The starting design is a 72-residue minibinder that lays two helices against its target, an HTH LytTR-type domain-containing protein from Aliidiomarina.

Target sequence: MFDIHQELFAAKSAPGIVEVIRLSNVSHIKASGNYVDFELLNGHVFHRMTLTRLKEQLPAHFIQVHRSFIINLAHLQRLQSELGRYTECVLTGGKTVPIGKQYRKMLLDLLRIDQSDHVD

Starting binder: NNGKTPGQIADEQINLLSGIMANLQETMEREGLIGRPAVEAFERLRPIAGAIRDELEKIVIAQEALEEAAEQ

Here is the predicted structure of the unmutated complex.
Amino acid sequence: MFDIHQELFAAKSAPGIVEVIRLSNVSHIKASGNYVDFELLNGHVFHRMTLTRLKEQLPAHFIQVHRSFIINLAHLQRLQSELGRYTECVLTGGKTVPIGKQYRKMLLDLLRIDQSDHVD
Amino acid sequence: NNGKTPGQIADEQINLLSGIMANLQETMEREGLIGRPAVEAFERLRPIAGAIRDELEKIVIAQEALEEAAEQ
């Protein structure tokens, strides 16, 4: 069943310009205030939109993992840890995205990773 | 305000830069400034702003890592 909003996103990339993005090619999204930057394998596309509104328009497999980053789970290859904490996502193409403290539990629960040792 | 960390300052600058770029793009669209020279100038400016944002974000991330390490 095809749903155009699961496959395509129309980005307002410049005054009077709309670029059409195929979401399967997006590894992650960087957000800053009123702009987002869709990262693709060999480029990026800017879009004027707030993070809050963008999250409402993305497919469910786009997951926020940091206050400024959303990843595409289809591009997630591994998590890296430091000092007993998972601190980074490694994505297709070797790109890395930080895991924010406030997002870590949600991400680990989503991936069914057991982090049972206590931390004060 | 007083006693802000470098990461907090960098984050504020990211948001300010984003607001400036968003206001410019929106104003250009609203006023019909969408001809080739103006759009080309904007398209050159946008990746410069993006590069500045990326470097500022590195400061934010470094600050977060320092603060999390100190929580041990």

The binder's first helix runs past the target's Ser32, Asn34 and Tyr35 toward the loop holding Pro15. The second stretches from the target's Ala14, across Phe46 and Lys30, to the basic residues Arg67, Arg85, Lys101 and Arg104.

All structures and effects here come from computation, not from experiment. Each mutant is compared with the baseline, the best design up to that point.

## Position 57

What happens with lysine in place of the binder's Glu57?

Prediction: The mutant is a poorer predicted binder. Lysine keeps glutamate's contact with the target's Phe69 and adds a hydrogen bond to Ser68. However, the binder shifts, and its Ser18 loses hydrogen bonds to the backbone of the target's Ser32 and Asn34. Those losses may outweigh the gains.

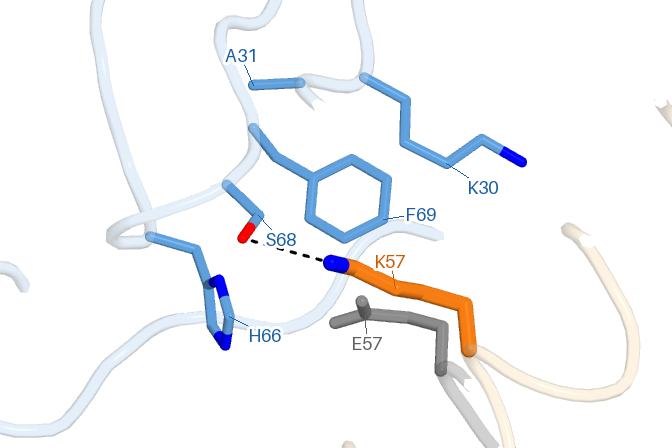
Lysine in place of Glu57 near the target's Lys30, Ser68 and Phe69, with the old side chain gray, the new one orange and target residues blue. In every panel, a dashed line is a polar contact in that particular model; only those that persist from model to model count as bonds in the text.

## Position 50

How does the binder fare with arginine in place of Gly50?

Prediction: The predicted effect is positive, and this mutant becomes the baseline. Glycine only grazes the target's Phe46, whereas arginine reaches far enough to rest against His44. The added contact may help, although the binder's Met21 loses a hydrogen bond to the target's Tyr35.

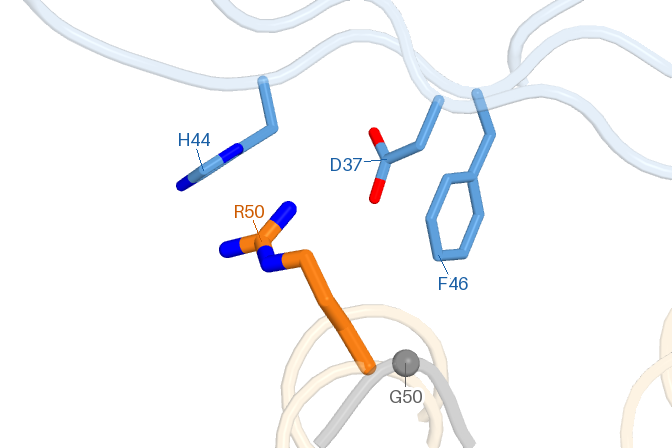
Arginine in place of Gly50, with the target's Asp37, His44 and Phe46.

## Position 61

What does tyrosine in place of the binder's Ile61 do?

Prediction: It has a negative predicted effect. Tyrosine keeps isoleucine's contact with the target's Pro98 and also meets Phe69. Meanwhile the binder's Glu57 and Glu64 lose their packing against the target's Phe69 and His66, respectively, suggesting that the ring crowds its neighbors.

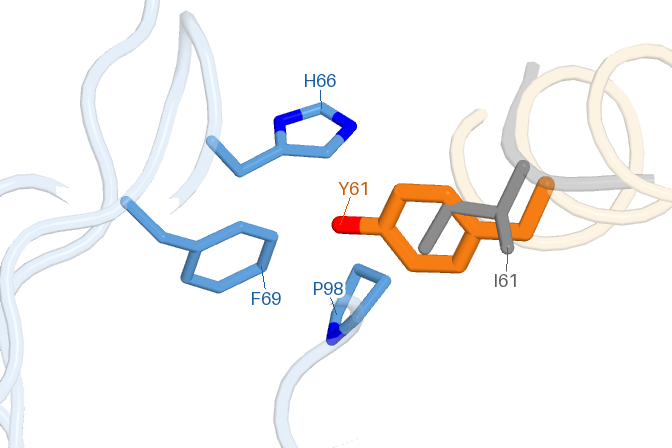
Tyrosine in place of Ile61, with the target's His66, Phe69 and Pro98.

## Positions 43, 46 and 57

What if the binder has leucine in place of Glu43, methionine in place of Arg46 and methionine in place of Glu57?

Prediction: This is a better predicted binder, and all three edits join the baseline. Leu43 retains contact with the target's Ala14. Met46 stays against the target's Phe46 but gives up arginine's hydrogen bond to the backbone of Ser13. Met57 loses a salt bridge that glutamate makes to the target's Lys30 in the baseline, and lies against Ser68 and Phe69.

Uncharged, oily side chains plausibly suit these largely nonpolar contacts, though no single edit can take the credit.

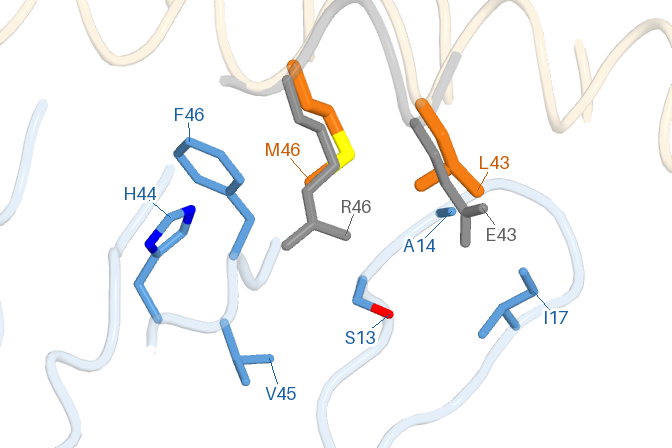
Leucine in place of Glu43 and methionine in place of Arg46, with the target's Ser13, Ala14 and Phe46.

## Position 47

What comes of glutamate in place of the binder's Pro47?

Prediction: The predicted effect is positive, so the baseline takes on Glu47. Proline has no lasting contact with the target, while glutamate hydrogen-bonds to His44 and leans on Phe46. The binder's Leu43 now reaches that same ring. Removing a proline may also steady the helix.

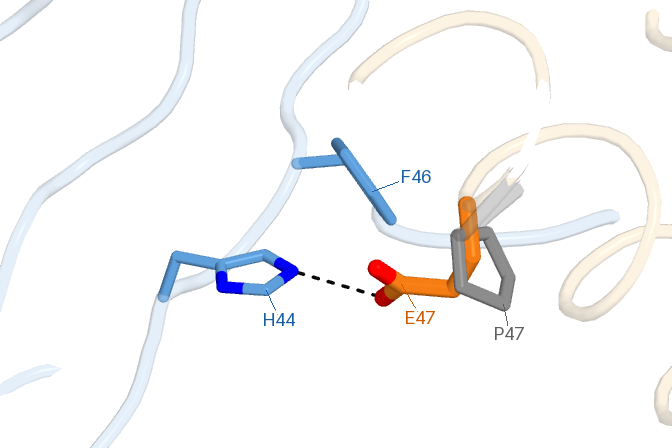
Glutamate in place of Pro47, with the target's His44 and Phe46.

## Position 68

How does isoleucine in place of the binder's Glu68 compare?

Prediction: Predicted binding is poorer. Glutamate forms salt bridges with the target's Arg85 and Arg104 and also lies against Lys101. Isoleucine merely brushes the two arginines, and its lack of a complementary charge probably explains the decline.

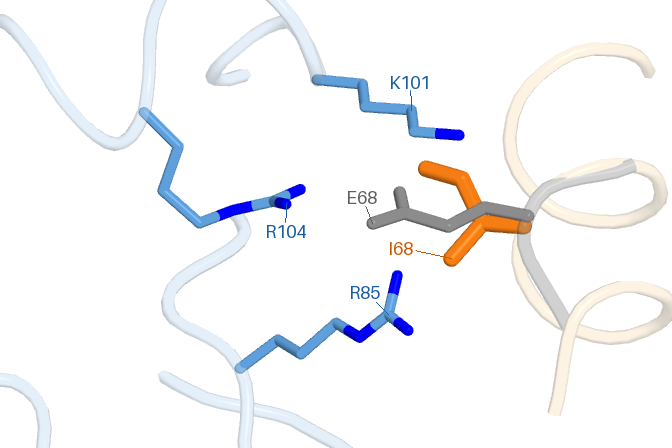
Isoleucine in place of Glu68, with the target's Arg85, Lys101 and Arg104.

## Positions 29, 53 and 60

What follows from glutamine in place of Glu29, phenylalanine in place of Arg53 and tyrosine in place of Val60 on the binder?

Prediction: The predicted effect is about neutral, and the baseline stays. Gln29 trades contact with the target's Pro15 for a hydrogen bond to the Gly16 backbone. Phe53 sits against the target's Ser32 and Phe46, giving up a hydrogen bond to Ser32 and a salt bridge to Asp37 but removing a positive charge near Lys30. Where valine hardly reaches the target, Tyr60 meets His66 and hydrogen-bonds to Arg67. Gains and losses may cancel.

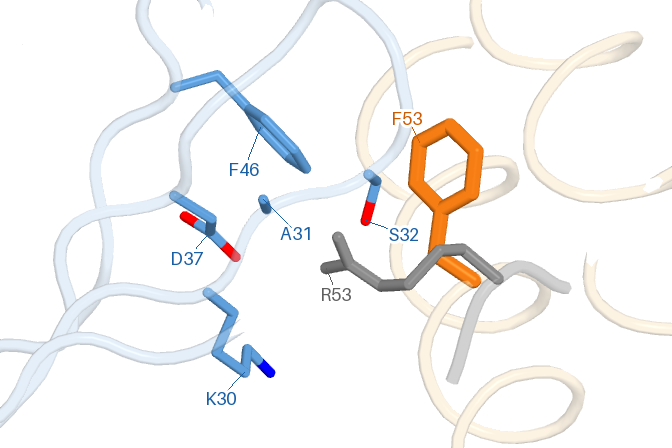
Phenylalanine in place of Arg53, with the target's Lys30, Ser32, Asp37 and Phe46.

## Position 47 again

What happens with arginine in place of the binder's Glu47?

Prediction: The result is a poorer predicted binder. Glutamate's hydrogen bond to the target's His44 and its contact with Phe46 both disappear. Like the original proline, arginine finds no stable partner, which suggests that glutamate offers more than simply the absence of proline.

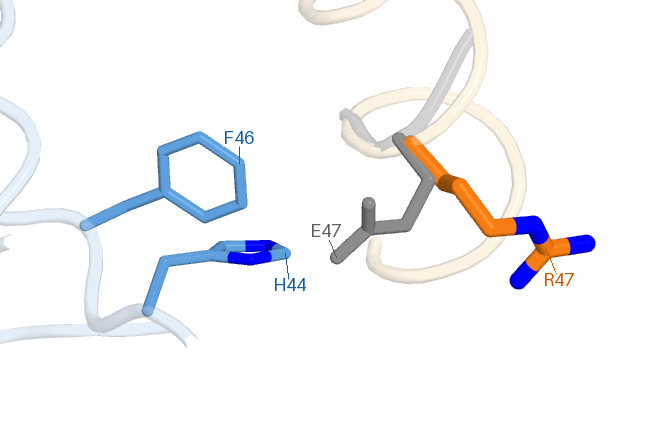
Arginine in place of Glu47, with the target's His44 and Phe46.

## Position 22

What is the effect of tryptophan in place of the binder's Ala22?

Prediction: The predicted effect is negative. Alanine touches the target's Asn34, and tryptophan adds Arg48. Farther off, the binder's Leu43 and Arg53 lose packing against the target's Phe46 and Lys30, respectively. The bulky ring may disturb how the helices sit.

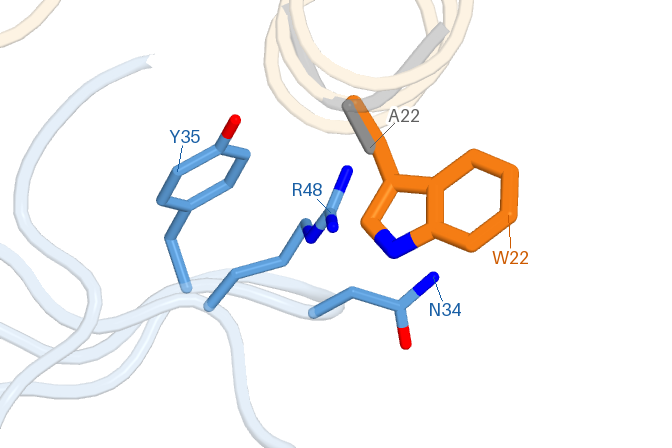
Tryptophan in place of Ala22, with the target's Asn34, Tyr35 and Arg48.

## Position 50 again

How does the binder fare with glycine in place of Arg50?

Prediction: Predicted binding is essentially unchanged, and the baseline keeps arginine. By now Arg50 forms salt bridges with the target's Asp37 and Glu39 and lies on His44 and Phe46. Glycine loses nearly all of this, though it also removes a like charge near the target's Lys30. The contacts do not readily explain why arginine helps earlier yet seems dispensable here.

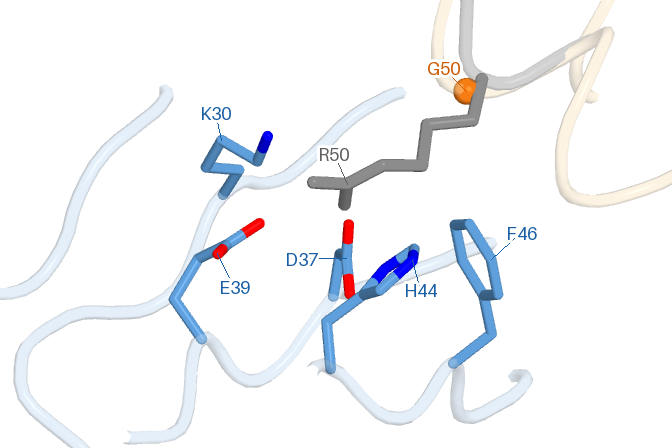
Glycine in place of Arg50, with the target's Lys30, Asp37, Glu39, His44 and Phe46.

## Positions 28, 39 and 71

What if the binder carries leucine in place of Met28, phenylalanine in place of Val39 and tyrosine in place of Glu71?

Prediction: The mutant is a far poorer predicted binder. In the baseline, Met28 touches the target's Pro15, Val39 touches its Ile17, and Glu71 pairs with its Lys101. None of the replacements holds a contact. The binder also shifts, and its Ser18 loses its hydrogen bonds to the target's backbone. Losing anchors at both ends of the interface may be the cause, but the edits cannot be judged separately.

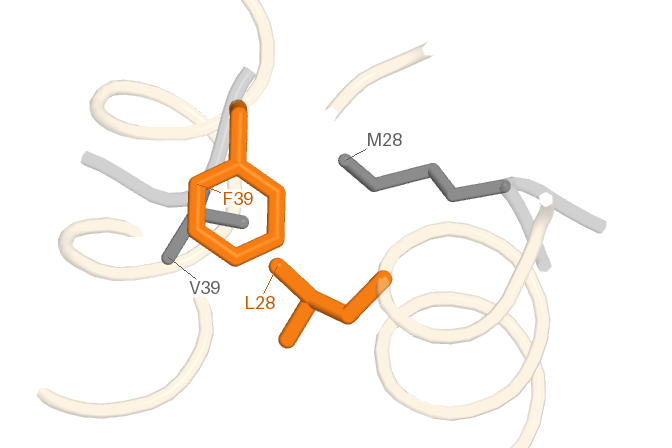
Leucine in place of Met28 and phenylalanine in place of Val39, with the old binder laid onto the new pose.

## Positions 22, 34 and 68

What comes of glutamate in place of Ala22, glutamate in place of Ile34 and tyrosine in place of Glu68 on the binder?

Prediction: Together they have a negative predicted effect. Glu22 gains a hydrogen bond to the target's Asn34 and contact with Arg48. Glu34 keeps the target's Gly16 but loses Pro15. Tyr68 still touches the target's Arg85, without the salt bridges to it and Arg104. That loss echoes the isoleucine mutant, although any of the three edits could contribute.

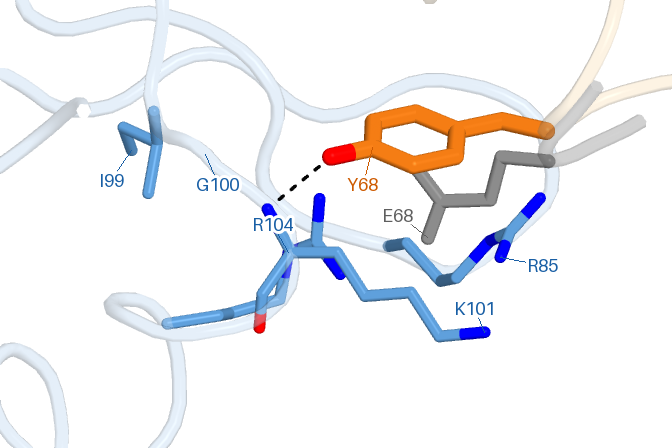
Tyrosine in place of Glu68, with the target's Arg85, Lys101 and Arg104.

## Position 43

What does arginine in place of the binder's Leu43 do?

Prediction: It makes little predicted difference, so leucine stays. Arginine keeps contact with the target's Ala14 and exchanges packing on Phe46 for a salt bridge with Glu19, apparently an even trade.

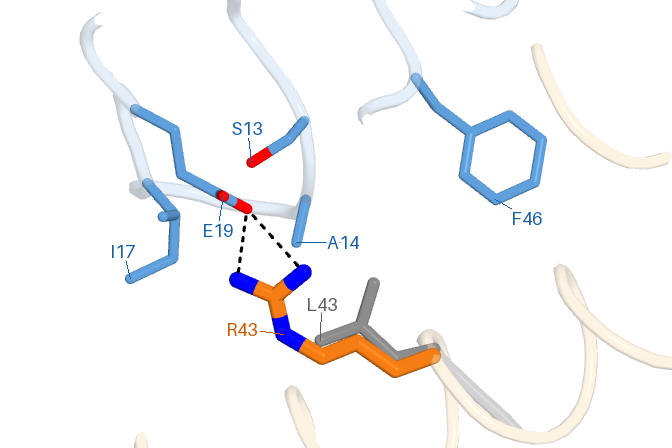
Arginine in place of Leu43, with the target's Ala14, Glu19 and Phe46.

## Position 42

How does alanine in place of the binder's Phe42 compare?

Prediction: The predicted effect is strongly negative. Phenylalanine rests on the target's Ala14 and Pro15, while alanine holds neither. The binder's first helix also loses contacts with the target's Ser32 and Asn34. The ring thus appears to be an anchor, and it may also brace the two helices.

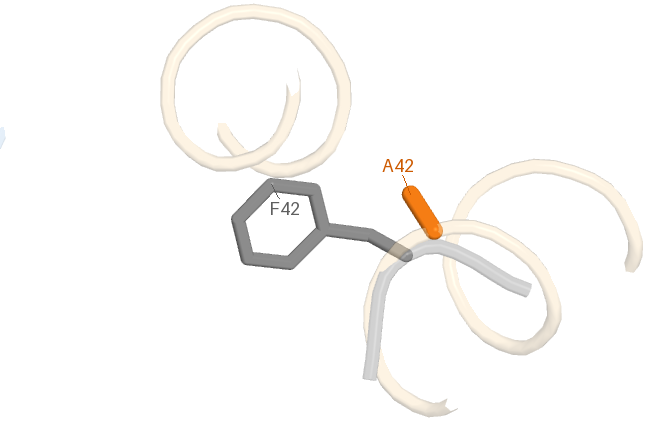
Alanine in place of Phe42, with the old binder laid onto the new pose.

## Position 43 again

What happens with isoleucine in place of the binder's Leu43?

Prediction: The predicted effect is roughly neutral, and the baseline is kept. Isoleucine touches the target's Ala14 but not Phe46, while the binder's Val39 gains contact with the target's Pro15. As with arginine, reaching Phe46 from here seems optional.

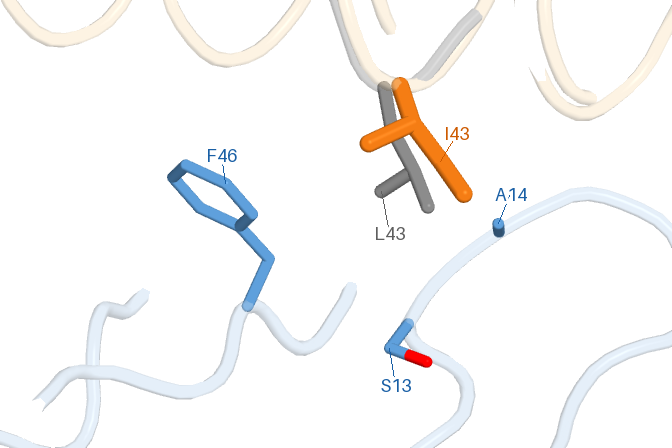
Isoleucine in place of Leu43, with the target's Ser13, Ala14 and Phe46.

## Positions 22, 26 and 50

What follows from leucine in place of Ala22, aspartate in place of Glu26 and threonine in place of Arg50 on the binder?

Prediction: They yield a poorer predicted binder. Leu22 adds contact with the target's Arg48, and Asp26 forms a salt bridge with it where glutamate scarcely reaches. Thr50 keeps the target's Phe46 but loses His44, Asp37 and Glu39. Since even glycine is tolerated at position 50, bulk at position 22 is a plausible suspect, though it is not isolated here.

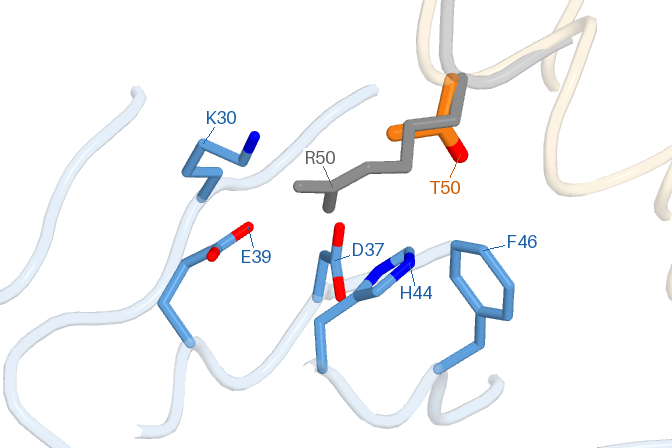
Threonine in place of Arg50, with the target's Asp37, Glu39, His44 and Phe46.

## Position 71

What is the effect of arginine in place of the binder's Glu71?

Prediction: The predicted effect is negative. Glutamate's salt bridge with the target's Lys101 gives way to two neighboring positive charges, which probably repel.

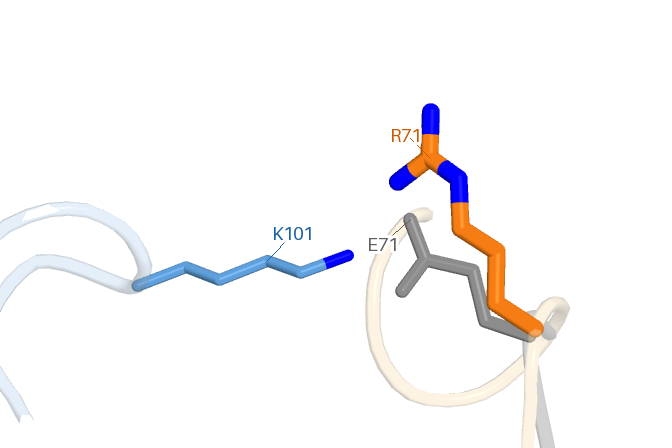
Arginine in place of Glu71, with the target's Lys101.

## What the target wants

The best design is the baseline carrying Leu43, Met46, Glu47, Arg50 and Met57. It is a far better predicted binder than the start, with a confidently modelled interface.

Final binder: NNGKTPGQIADEQINLLSGIMANLQETMEREGLIGRPAVEAFLRLMEIARAIRDELMKIVIAQEALEEAAEQ

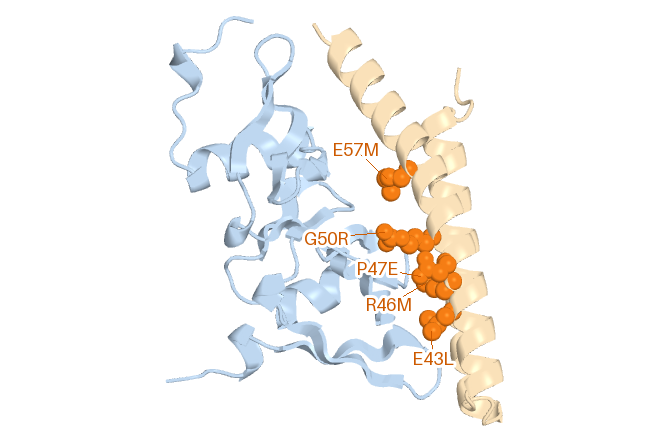
The whole final complex, with the target pale blue, the binder pale orange and side chains that differ from the start as orange spheres.

The predictions favor nonpolar cover for the target's loop from Ala14 to Ile17. The binder's Phe42 is the clearest anchor there, flanked by Met28, Ile34 and Val39, which are tested only in combinations.

In the middle, they favor the binder's Glu47 facing the target's His44, and Met46 and Met57 against the target's aromatic rings, although the methionines are supported only as part of a group. Binder position 43 accepts leucine, isoleucine or arginine, and the benefit of Arg50 seems to depend on its surroundings. Toward the binder's C-terminus, the predictions favor acidic side chains, with Glu68 and Glu71 meeting the target's Arg85, Lys101 and Arg104.

They argue against removing or reversing those charges, cutting Phe42 down to alanine, or putting lysine at binder position 57 or arginine at 47. They also favor keeping Ala22 small and Ile61 aliphatic, since larger rings at both positions add local contacts yet weaken predicted binding.